# Nanobody changes and their predicted effects against RsoA

The target was the Sigma-O factor regulatory protein RsoA, from Bacillaceae.

Target sequence: MCDCLRKEKKFNEVVNDFEPKIKKVLINTPFQEREDLEQELKMKIYQKIETLDEIEAPGFVEFLHELT

Starting nanobody (numbered sequentially, not by an antibody scheme): QVQLVESGGGLAKPGGSLRLSCVATGTISSLLFAGWYRQAPGKDRELVAEIYSPSLTIYADSVKGRFTISRDDAKNAVYLQMSDLKSEDTAVYYCNIGELAVVGGRVDEDSYWGQGTRVTVSS

Co-folded model of the target and the binder:
Amino acid sequence: MCDCLRKEKKFNEVVNDFEPKIKKVLINTPFQEREDLEQELKMKIYQKIETLDEIEAPGFVEFLHELT
Amino acid sequence: QVQLVESGGGLAKPGGSLRLSCVATGTISSLLFAGWYRQAPGKDRELVAEIYSPSLTIYADSVKGRFTISRDDAKNAVYLQMSDLKSEDTAVYYCNIGELAVVGGRVDEDSYWGQGTRVTVSS
Repeated sequence: MCDCLRKEKKFNEVVNDFEPKIKKVLINTPFQEREDLEQELKMKIYQKIETLDEIEAPGFVEFLHELT
Repeated sequence: QVQLVESGGGLAKPGGSLRLSCVATGTISSLLFAGWYRQAPGKDRELVAEIYSPSLTIYADSVKGRFTISRDDAKNAVYLQMSDLKSEDTAVYYCNIGELAVVGGRVDEDSYWGQGTRVTVSS
């Protein structure tokens, strides 16, 4: 398994752990703004994971941008 | 206003155990990131452990296999189980909680520190 796929799997696991909490913090956010703010929250989570994991894959970061 | 209440420090013998607790009071987002840091006299504050989710916990090399960080979301609490304590674990331990929230239509990030709890390991 290449490093980019391993990091993507780890990120997805962490985001899945946070999904109920992300929805909770957006509960009072207007519907029209929720998708953009959800993306911003996920990017903040990714940035914290990337800071702790000194291995970076530029293709993985580009992949995350395409998903949002 | 958020306040962190730390407890569980004290005196331990080498090979002993302590459990540190950190509870956030006040209104806080459920999107929490938490960790424990420590500072020994004459040294810089250093990371001990951080928890982001059940899938991602980080430990300093010096405590791996001896310390376990955990969290209780219902209580907004973070714990550090310390086992096989050594004299070099003597320090003031600080809880750090970071949160992500939506304020005024934007993502906001805040960080909070406890006042510290002293752990002394000596025979």

All structures and binding changes here were computed, and none was checked by measurement.

## 1. F33D, L56V, G105E

Predicted binding for the F33D, L56V, G105E variant fell below that of the starting nanobody, which remained the working design. No reliable complex emerged. In CDR1, Phe33 had rested against the target's Phe18, Ile45 and Lys48, while Leu56 in CDR2 had met target Val14 and Ile49. Gly105 in CDR3 only grazed target Leu37. Putting a charge in a greasy patch and shortening the leucine were both plausible costs, but could not be separated.

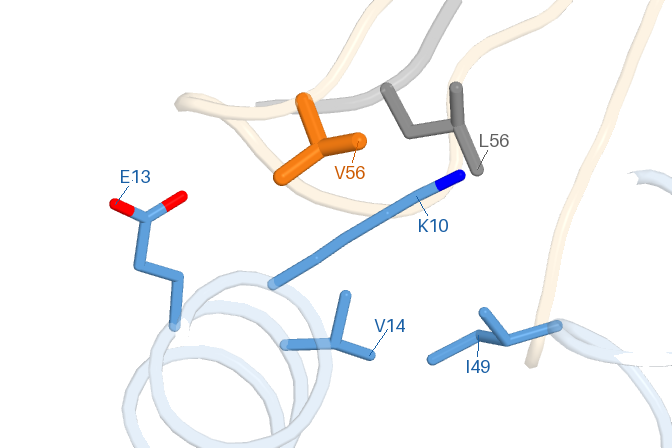
L56V near target Lys10, Glu13, Val14 and Ile49, with the old side chain gray, the new one orange and target residues blue. In every panel, a dashed line is a polar contact in that particular model; the text counts only contacts that most of the models share.

## 2. E109V

With E109V introduced, the prediction showed looser binding. Glu109 in CDR3 had formed a salt bridge with the target's Lys48. Valine cannot pair with a charge, which probably mattered here, although the variant's placement was too uncertain to tell.

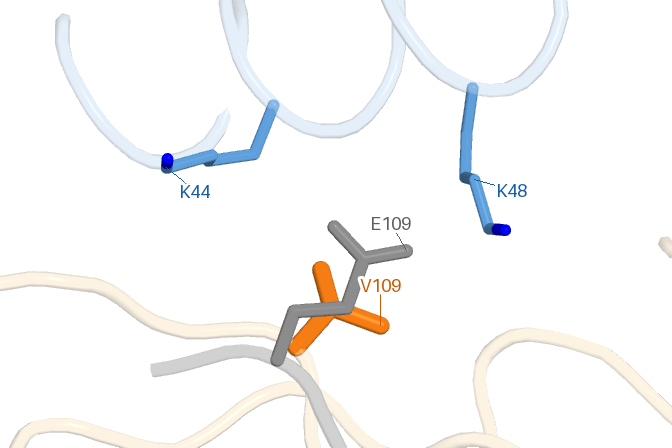
E109V beside target Lys44 and Lys48.

## 3. V107N

The V107N change hurt predicted binding. Val107 in CDR3 had nestled against the target's Glu40, Leu41 and Lys44. Polar asparagine was presumably a poorer match for the leucine and the carbon stems of its neighbors, though no dependable model showed this.

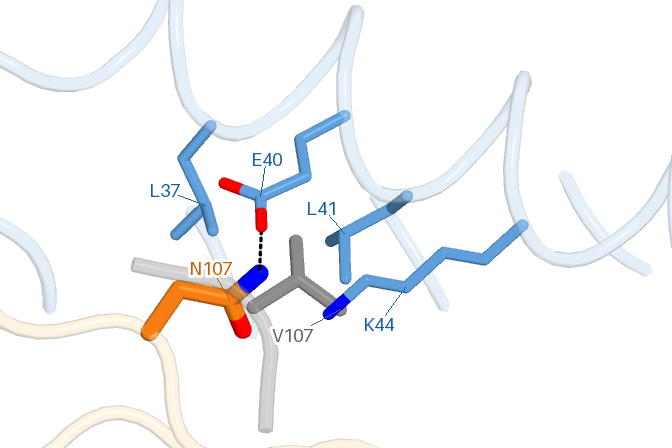
V107N with target Leu37, Glu40, Leu41 and Lys44.

## 4. L31I, S53A, S55K

The modelled interaction of the L31I, S53A, S55K variant lost strength against the working design. Leu31 in CDR1 had touched the target's Phe18, Lys21, Ile22 and Val25, and both CDR2 serines had hydrogen-bonded to target Asp17. Losing both hydroxyls while reshaping residue 31 left no clear binding arrangement and no single culprit.

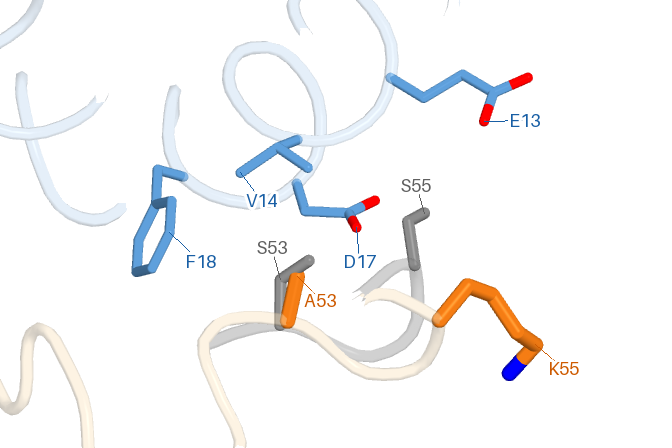
S55K and S53A, laid onto the earlier pose, near target Glu13, Val14, Asp17 and Phe18.

## 5. P54N

Binding-wise, the P54N variant was predicted to be impaired. Pro54 had leaned on the target's Asp17 from between the two CDR2 serines. The variant could not be placed reliably, but a more flexible residue may have held those serines less well.

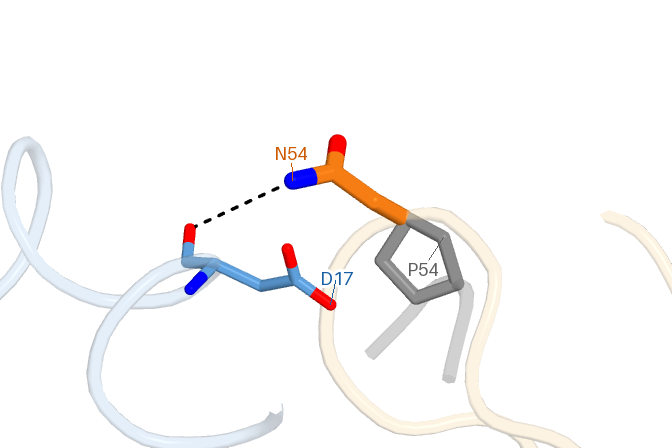
P54N next to target Asp17.

## 6. E109R

For E109R, the computed result was a loss of binding relative to the working design, with no settled complex. Arginine replaced the acid paired with the target's Lys48 by a like charge. Together with E109V, this suggested that the starting nanobody relied on that salt bridge.

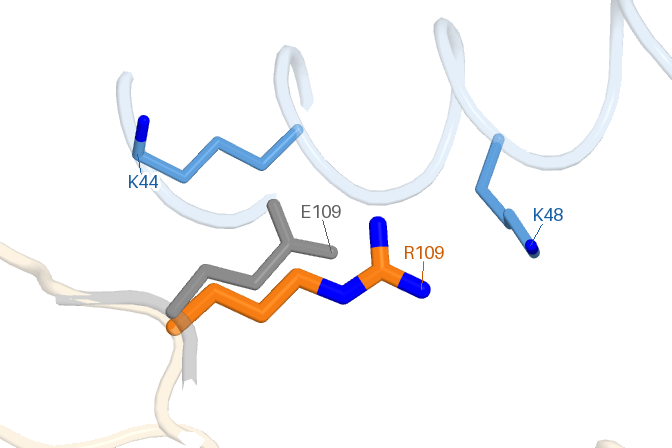
E109R beside target Lys44 and Lys48.

## 7. S53L

Introducing S53L gave tighter predicted binding, and this became the working design. Leucine gave up the serine's hydrogen bond to the target's Asp17, but still touched Asp17 and Phe18 and reached Lys21. Binder Ser30 gained a hydrogen bond to the Lys21 backbone, and binder Leu31 reached target Ile45. The extra packing apparently outweighed the losses, which included binder Pro54's contact with Asp17.

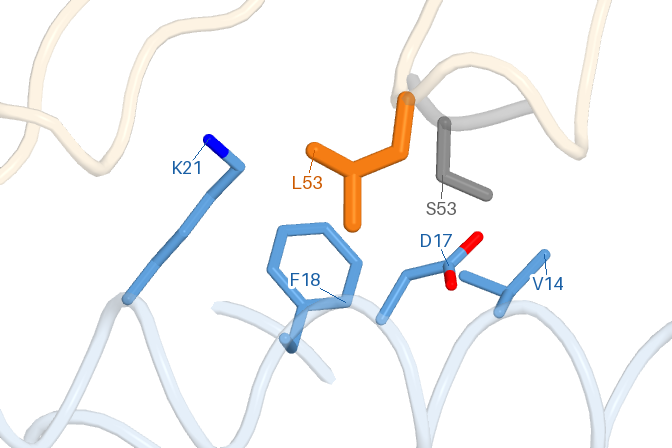
S53L among target Val14, Asp17, Phe18 and Lys21.

## 8. S30V, S55A, G105A

Together, S30V, S55A and G105A hurt modelled binding. They removed the hydroxyls through which Ser30 bonded to the target's Lys21 backbone and Ser55 to target Asp17, and added a methyl near target Leu37. The lost bonds were the likeliest explanation, but the changes came together and yielded no trustworthy structure.

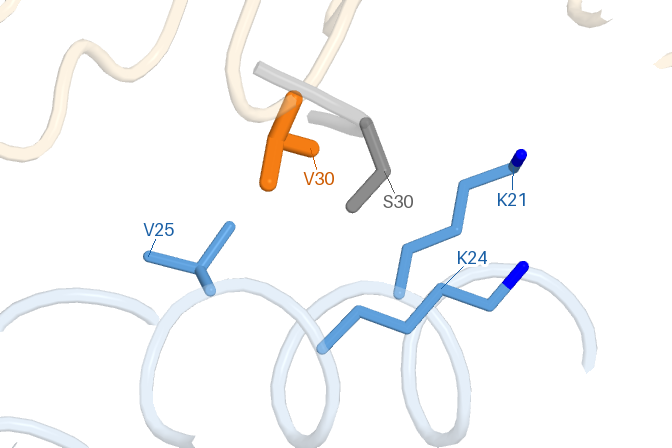
S30V, laid onto the earlier pose, near target Lys21, Lys24 and Val25.

## 9. L32N

The predicted interaction of the L32N variant gained strength, so the change was kept. Neither residue at this CDR1 position made steady contact with the target. Elsewhere, binder Ile58 picked up target Leu52, and framework Asp73 lost its salt bridge to target Lys21. The contacts did not explain the gain, which may have come from loop shape.

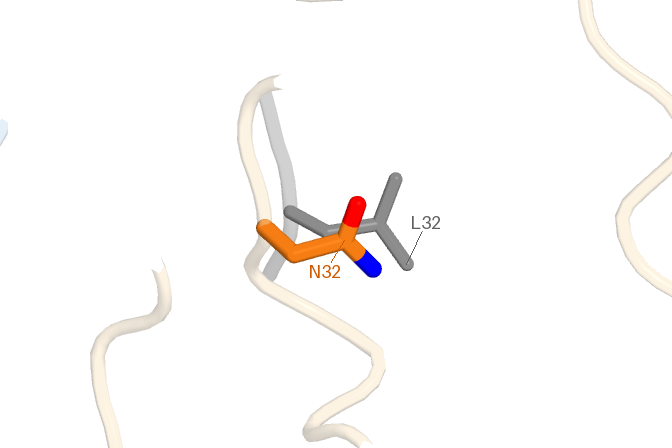
L32N, with no target residue close enough to draw.

## 10. L31W, V102L, R106K

Binding-wise, the L31W, V102L, R106K variant was predicted to be badly impaired. Leu31 had been surrounded by the target's Phe18, Lys21, Ile22, Val25 and Ile45. In CDR3, Val102 had rested on target Leu37, which Arg106 only brushed. Tryptophan may have crowded the site, but there was no credible complex to inspect, and the other changes could have contributed.

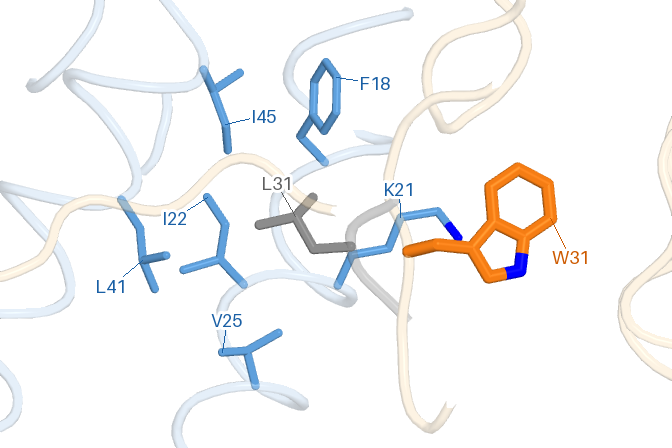
L31W, laid onto the earlier pose, among target Phe18, Lys21, Ile22, Val25, Leu41 and Ile45.

## 11. L31I, V102A, R106F

The computed result for L31I, V102A and R106F was a large loss of binding, again without a convincing placement. Isoleucine moved the branch point of the residue facing the target's Phe18 and Val25, alanine offered target Leu37 less surface, and phenylalanine replaced a charge nearby. Size at position 31 could not explain this loss, since isoleucine is no larger than leucine.

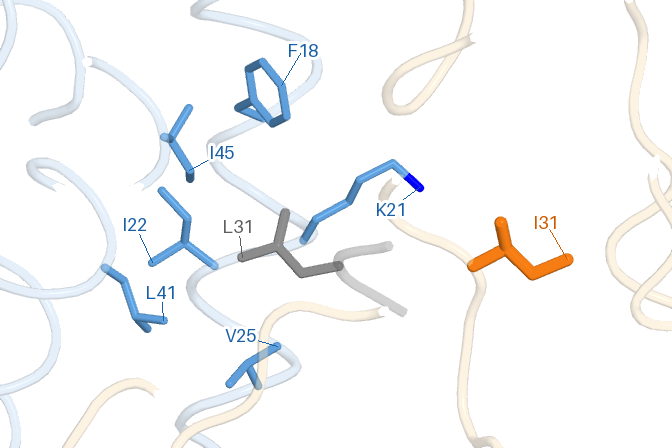
L31I, laid onto the earlier pose, among target Phe18, Lys21, Ile22, Val25, Leu41 and Ile45.

## 12. G98D

With G98D introduced, the model showed looser binding. Gly98 in CDR3 had made no steady contact, whereas aspartate formed a salt bridge with the target's Lys48. However, binder Leu53 lost target Val14 and Asp17, and binder Ser55 lost a backbone hydrogen bond to target Lys10. In this setting, the new contacts seemingly did not pay for the disturbance to CDR2.

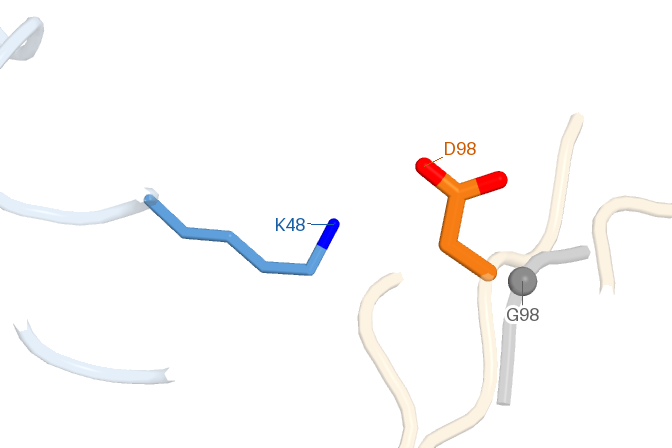
G98D beside target Lys48.

## 13. Y52I

The Y52I change hurt predicted binding. Tyr52 in CDR2 had lain against the target's Ile49 and Leu52; isoleucine kept Leu52 but traded Ile49 for Phe18. Binder Glu50 took over the salt bridge to target Lys48 from Glu109, and binder Leu56 shifted from Leu52 to Ile49. These exchanges did not clearly account for the loss.

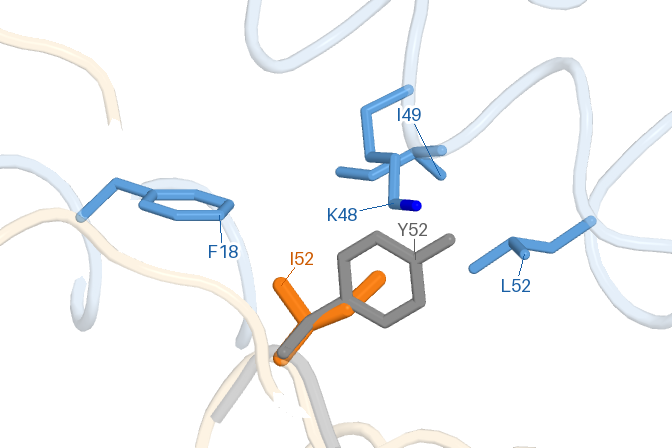
Y52I with target Phe18, Lys48, Ile49 and Leu52.

## 14. L31V, Y52I, L53S

The modelled interaction of the L31V, Y52I, L53S variant gained strength, making it the working design. Val31 held the target's Phe18, Lys21, Ile22 and Val25 but released Ile45, which binder Phe33 picked up. Ile52 met target Lys48 and Leu52, and binder Glu50 paired with Lys48. The restored Ser53 hydrogen-bonded to target Asp17 again.

Y52I alone had been unfavorable, and L53S undid an earlier gain. The three smaller side chains may have seated well together, but none could be credited individually.

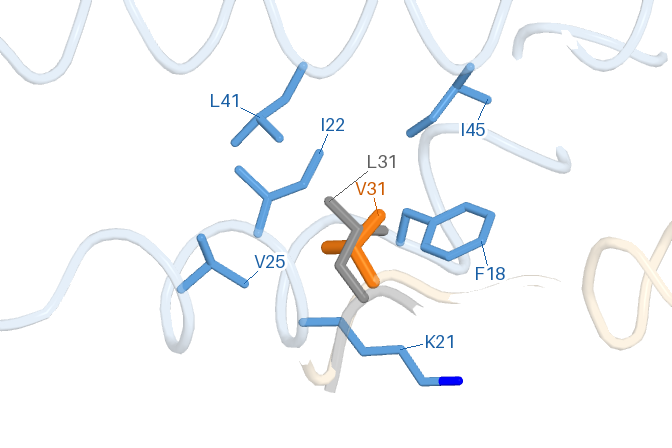
L31V among target Phe18, Lys21, Ile22, Val25, Leu41 and Ile45.

## 15. S30T, G105A, V107P

Binding-wise, the S30T, G105A, V107P variant was expected to be impaired. Thr30 preserved the hydrogen bond to the target's Lys21 backbone, and Ala105 merely skimmed target Lys44. Pro107 lost valine's contacts with target Glu40 and Leu41, while binder Val31 and Val102 both left target Val25. With V107N also unfavorable, suspicion fell on replacing Val107, although proline was not tested alone.

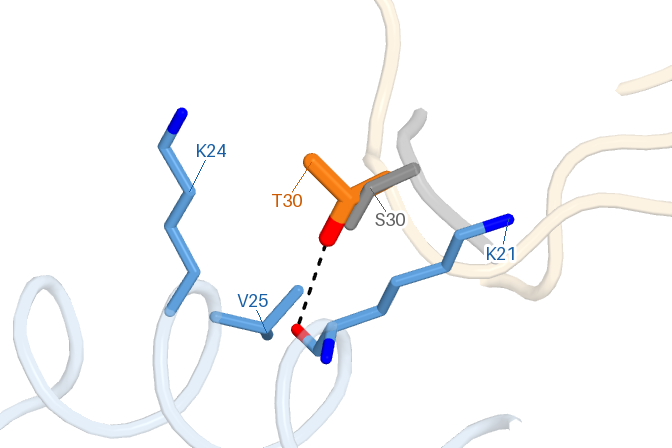
S30T near target Lys21, Lys24 and Val25.

## 16. S53P, P54A, L100D

For S53P, P54A and L100D, the prediction was a large loss of binding, with no well-defined complex. Moving the proline removed Ser53's hydroxyl and probably reshaped the turn facing the target's Asp17. In CDR3, an acid replaced the leucine that had pressed against target Leu41 and Lys44. Either disruption could have been costly.

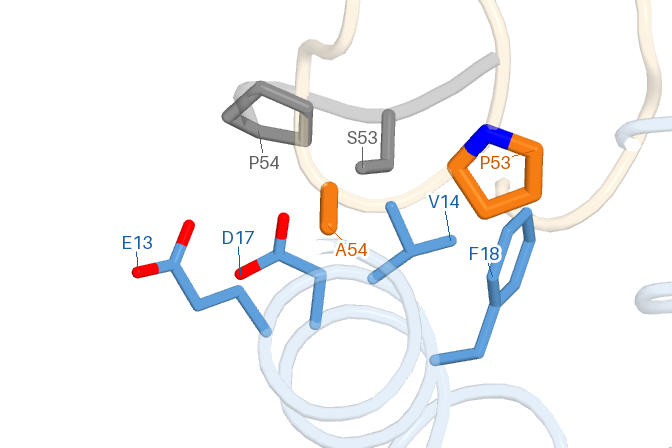
S53P and P54A, laid onto the earlier pose, near target Glu13, Val14, Asp17 and Phe18.

## 17. V31I, G104R, E109I

With V31I, G104R and E109I introduced, predicted binding held about steady, and the working design stayed. Ile31 lost valine's target contacts, binder Ser30 let go of target Lys21, and Arg104 in CDR3 found no steady partner. Glu109 had by now been paired with target Lys44; isoleucine replaced that bridge with nonpolar contact to Lys44 and Lys48. New contacts, including binder Asn32 with target Phe18, may have compensated.

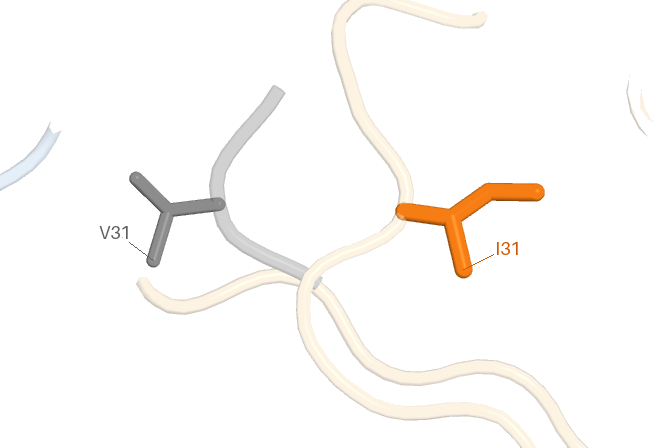
V31I, with the old binder laid onto the new pose and no target residue close enough to draw.

## 18. E109H

The E109H change was roughly neutral for predicted binding and was not kept. Histidine lost the salt bridge to the target's Lys44 and made no steady contact. Glu109 thus seemed less important than in the starting nanobody, perhaps because binder Glu50 now paired with target Lys48.

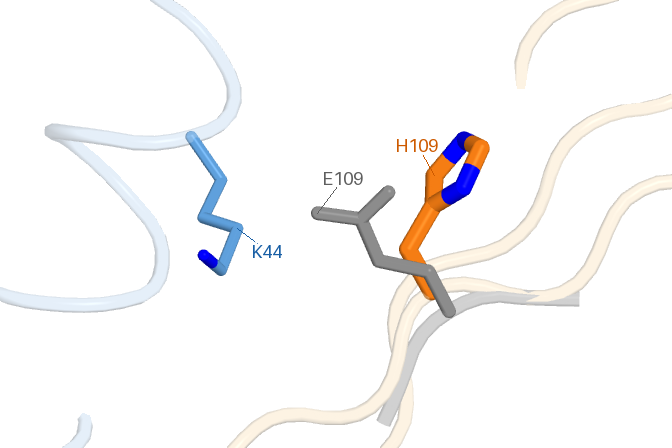
E109H near target Lys44.

## 19. A34M, T57I, G98D

The computed interaction of the A34M, T57I, G98D variant gained strength, and all three changes were kept. Positions 34 in CDR1 and 57 in CDR2 made no steady target contact before or after. Asp98 formed a salt bridge with the target's Lys48, while binder Val102 lost target Leu37 and framework Arg71 came near the like-charged target Lys21. G98D alone had been unfavorable earlier, so the gain may have depended on its companions or on the intervening changes.

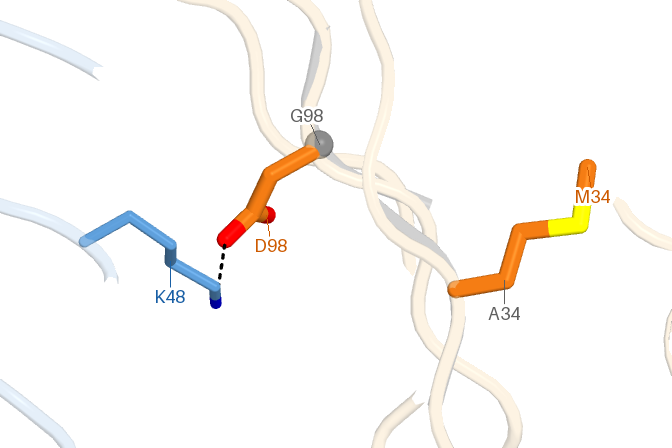
G98D and A34M, shown with target Lys48.

## The resulting design and what the predictions favor

Candidate 19 was the best overall, with a confidently modelled interface and far better predicted binding than the start. It carried L31V, L32N, A34M, Y52I, T57I and G98D.

Final sequence: QVQLVESGGGLAKPGGSLRLSCVATGTISSVNFMGWYRQAPGKDRELVAEIISPSLIIYADSVKGRFTISRDDAKNAVYLQMSDLKSEDTAVYYCNIDELAVVGGRVDEDSYWGQGTRVTVSS

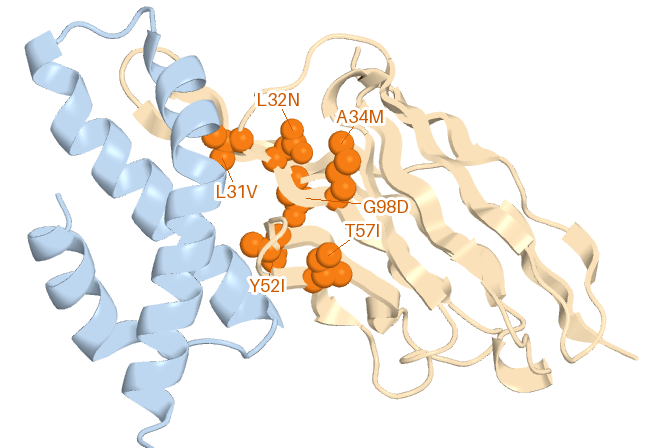
The whole final complex, with the target pale blue, the binder pale orange and side chains that differ from the start as orange spheres.

The predictions favored nonpolar side chains against the target's helices. Binder Val31 and Phe33 covered the patch around target Phe18, Ile22, Val25 and Ile45. Binder Ile52, Leu56 and Ile58 shared target Val14, Ile49 and Leu52, and binder Leu100 and Val107 held target Leu41.

Around these patches, they favored small hydrogen-bonding residues and acids. Binder Ser30 bonded to the target's Lys21 backbone, and Ser53 and Ser55, flanking Pro54, to target Asp17, although leucine also served at 53 in an earlier setting. Binder Glu50 and Asp98 paired with target Lys48, Asp73 with Lys21, and Glu109, replaceable by then, with Lys44.

The predictions argued against replacing Val107 or Pro54 with asparagine, or leaving target Lys48 without an acidic partner. Less certainly, since these came in combinations, they disfavored acids at binder positions 33 and 100, tryptophan at 31, and removing the hydroxyls at 30 and 55. Y52I and G98D were favored only in company, so each needed judging alongside the rest of the design.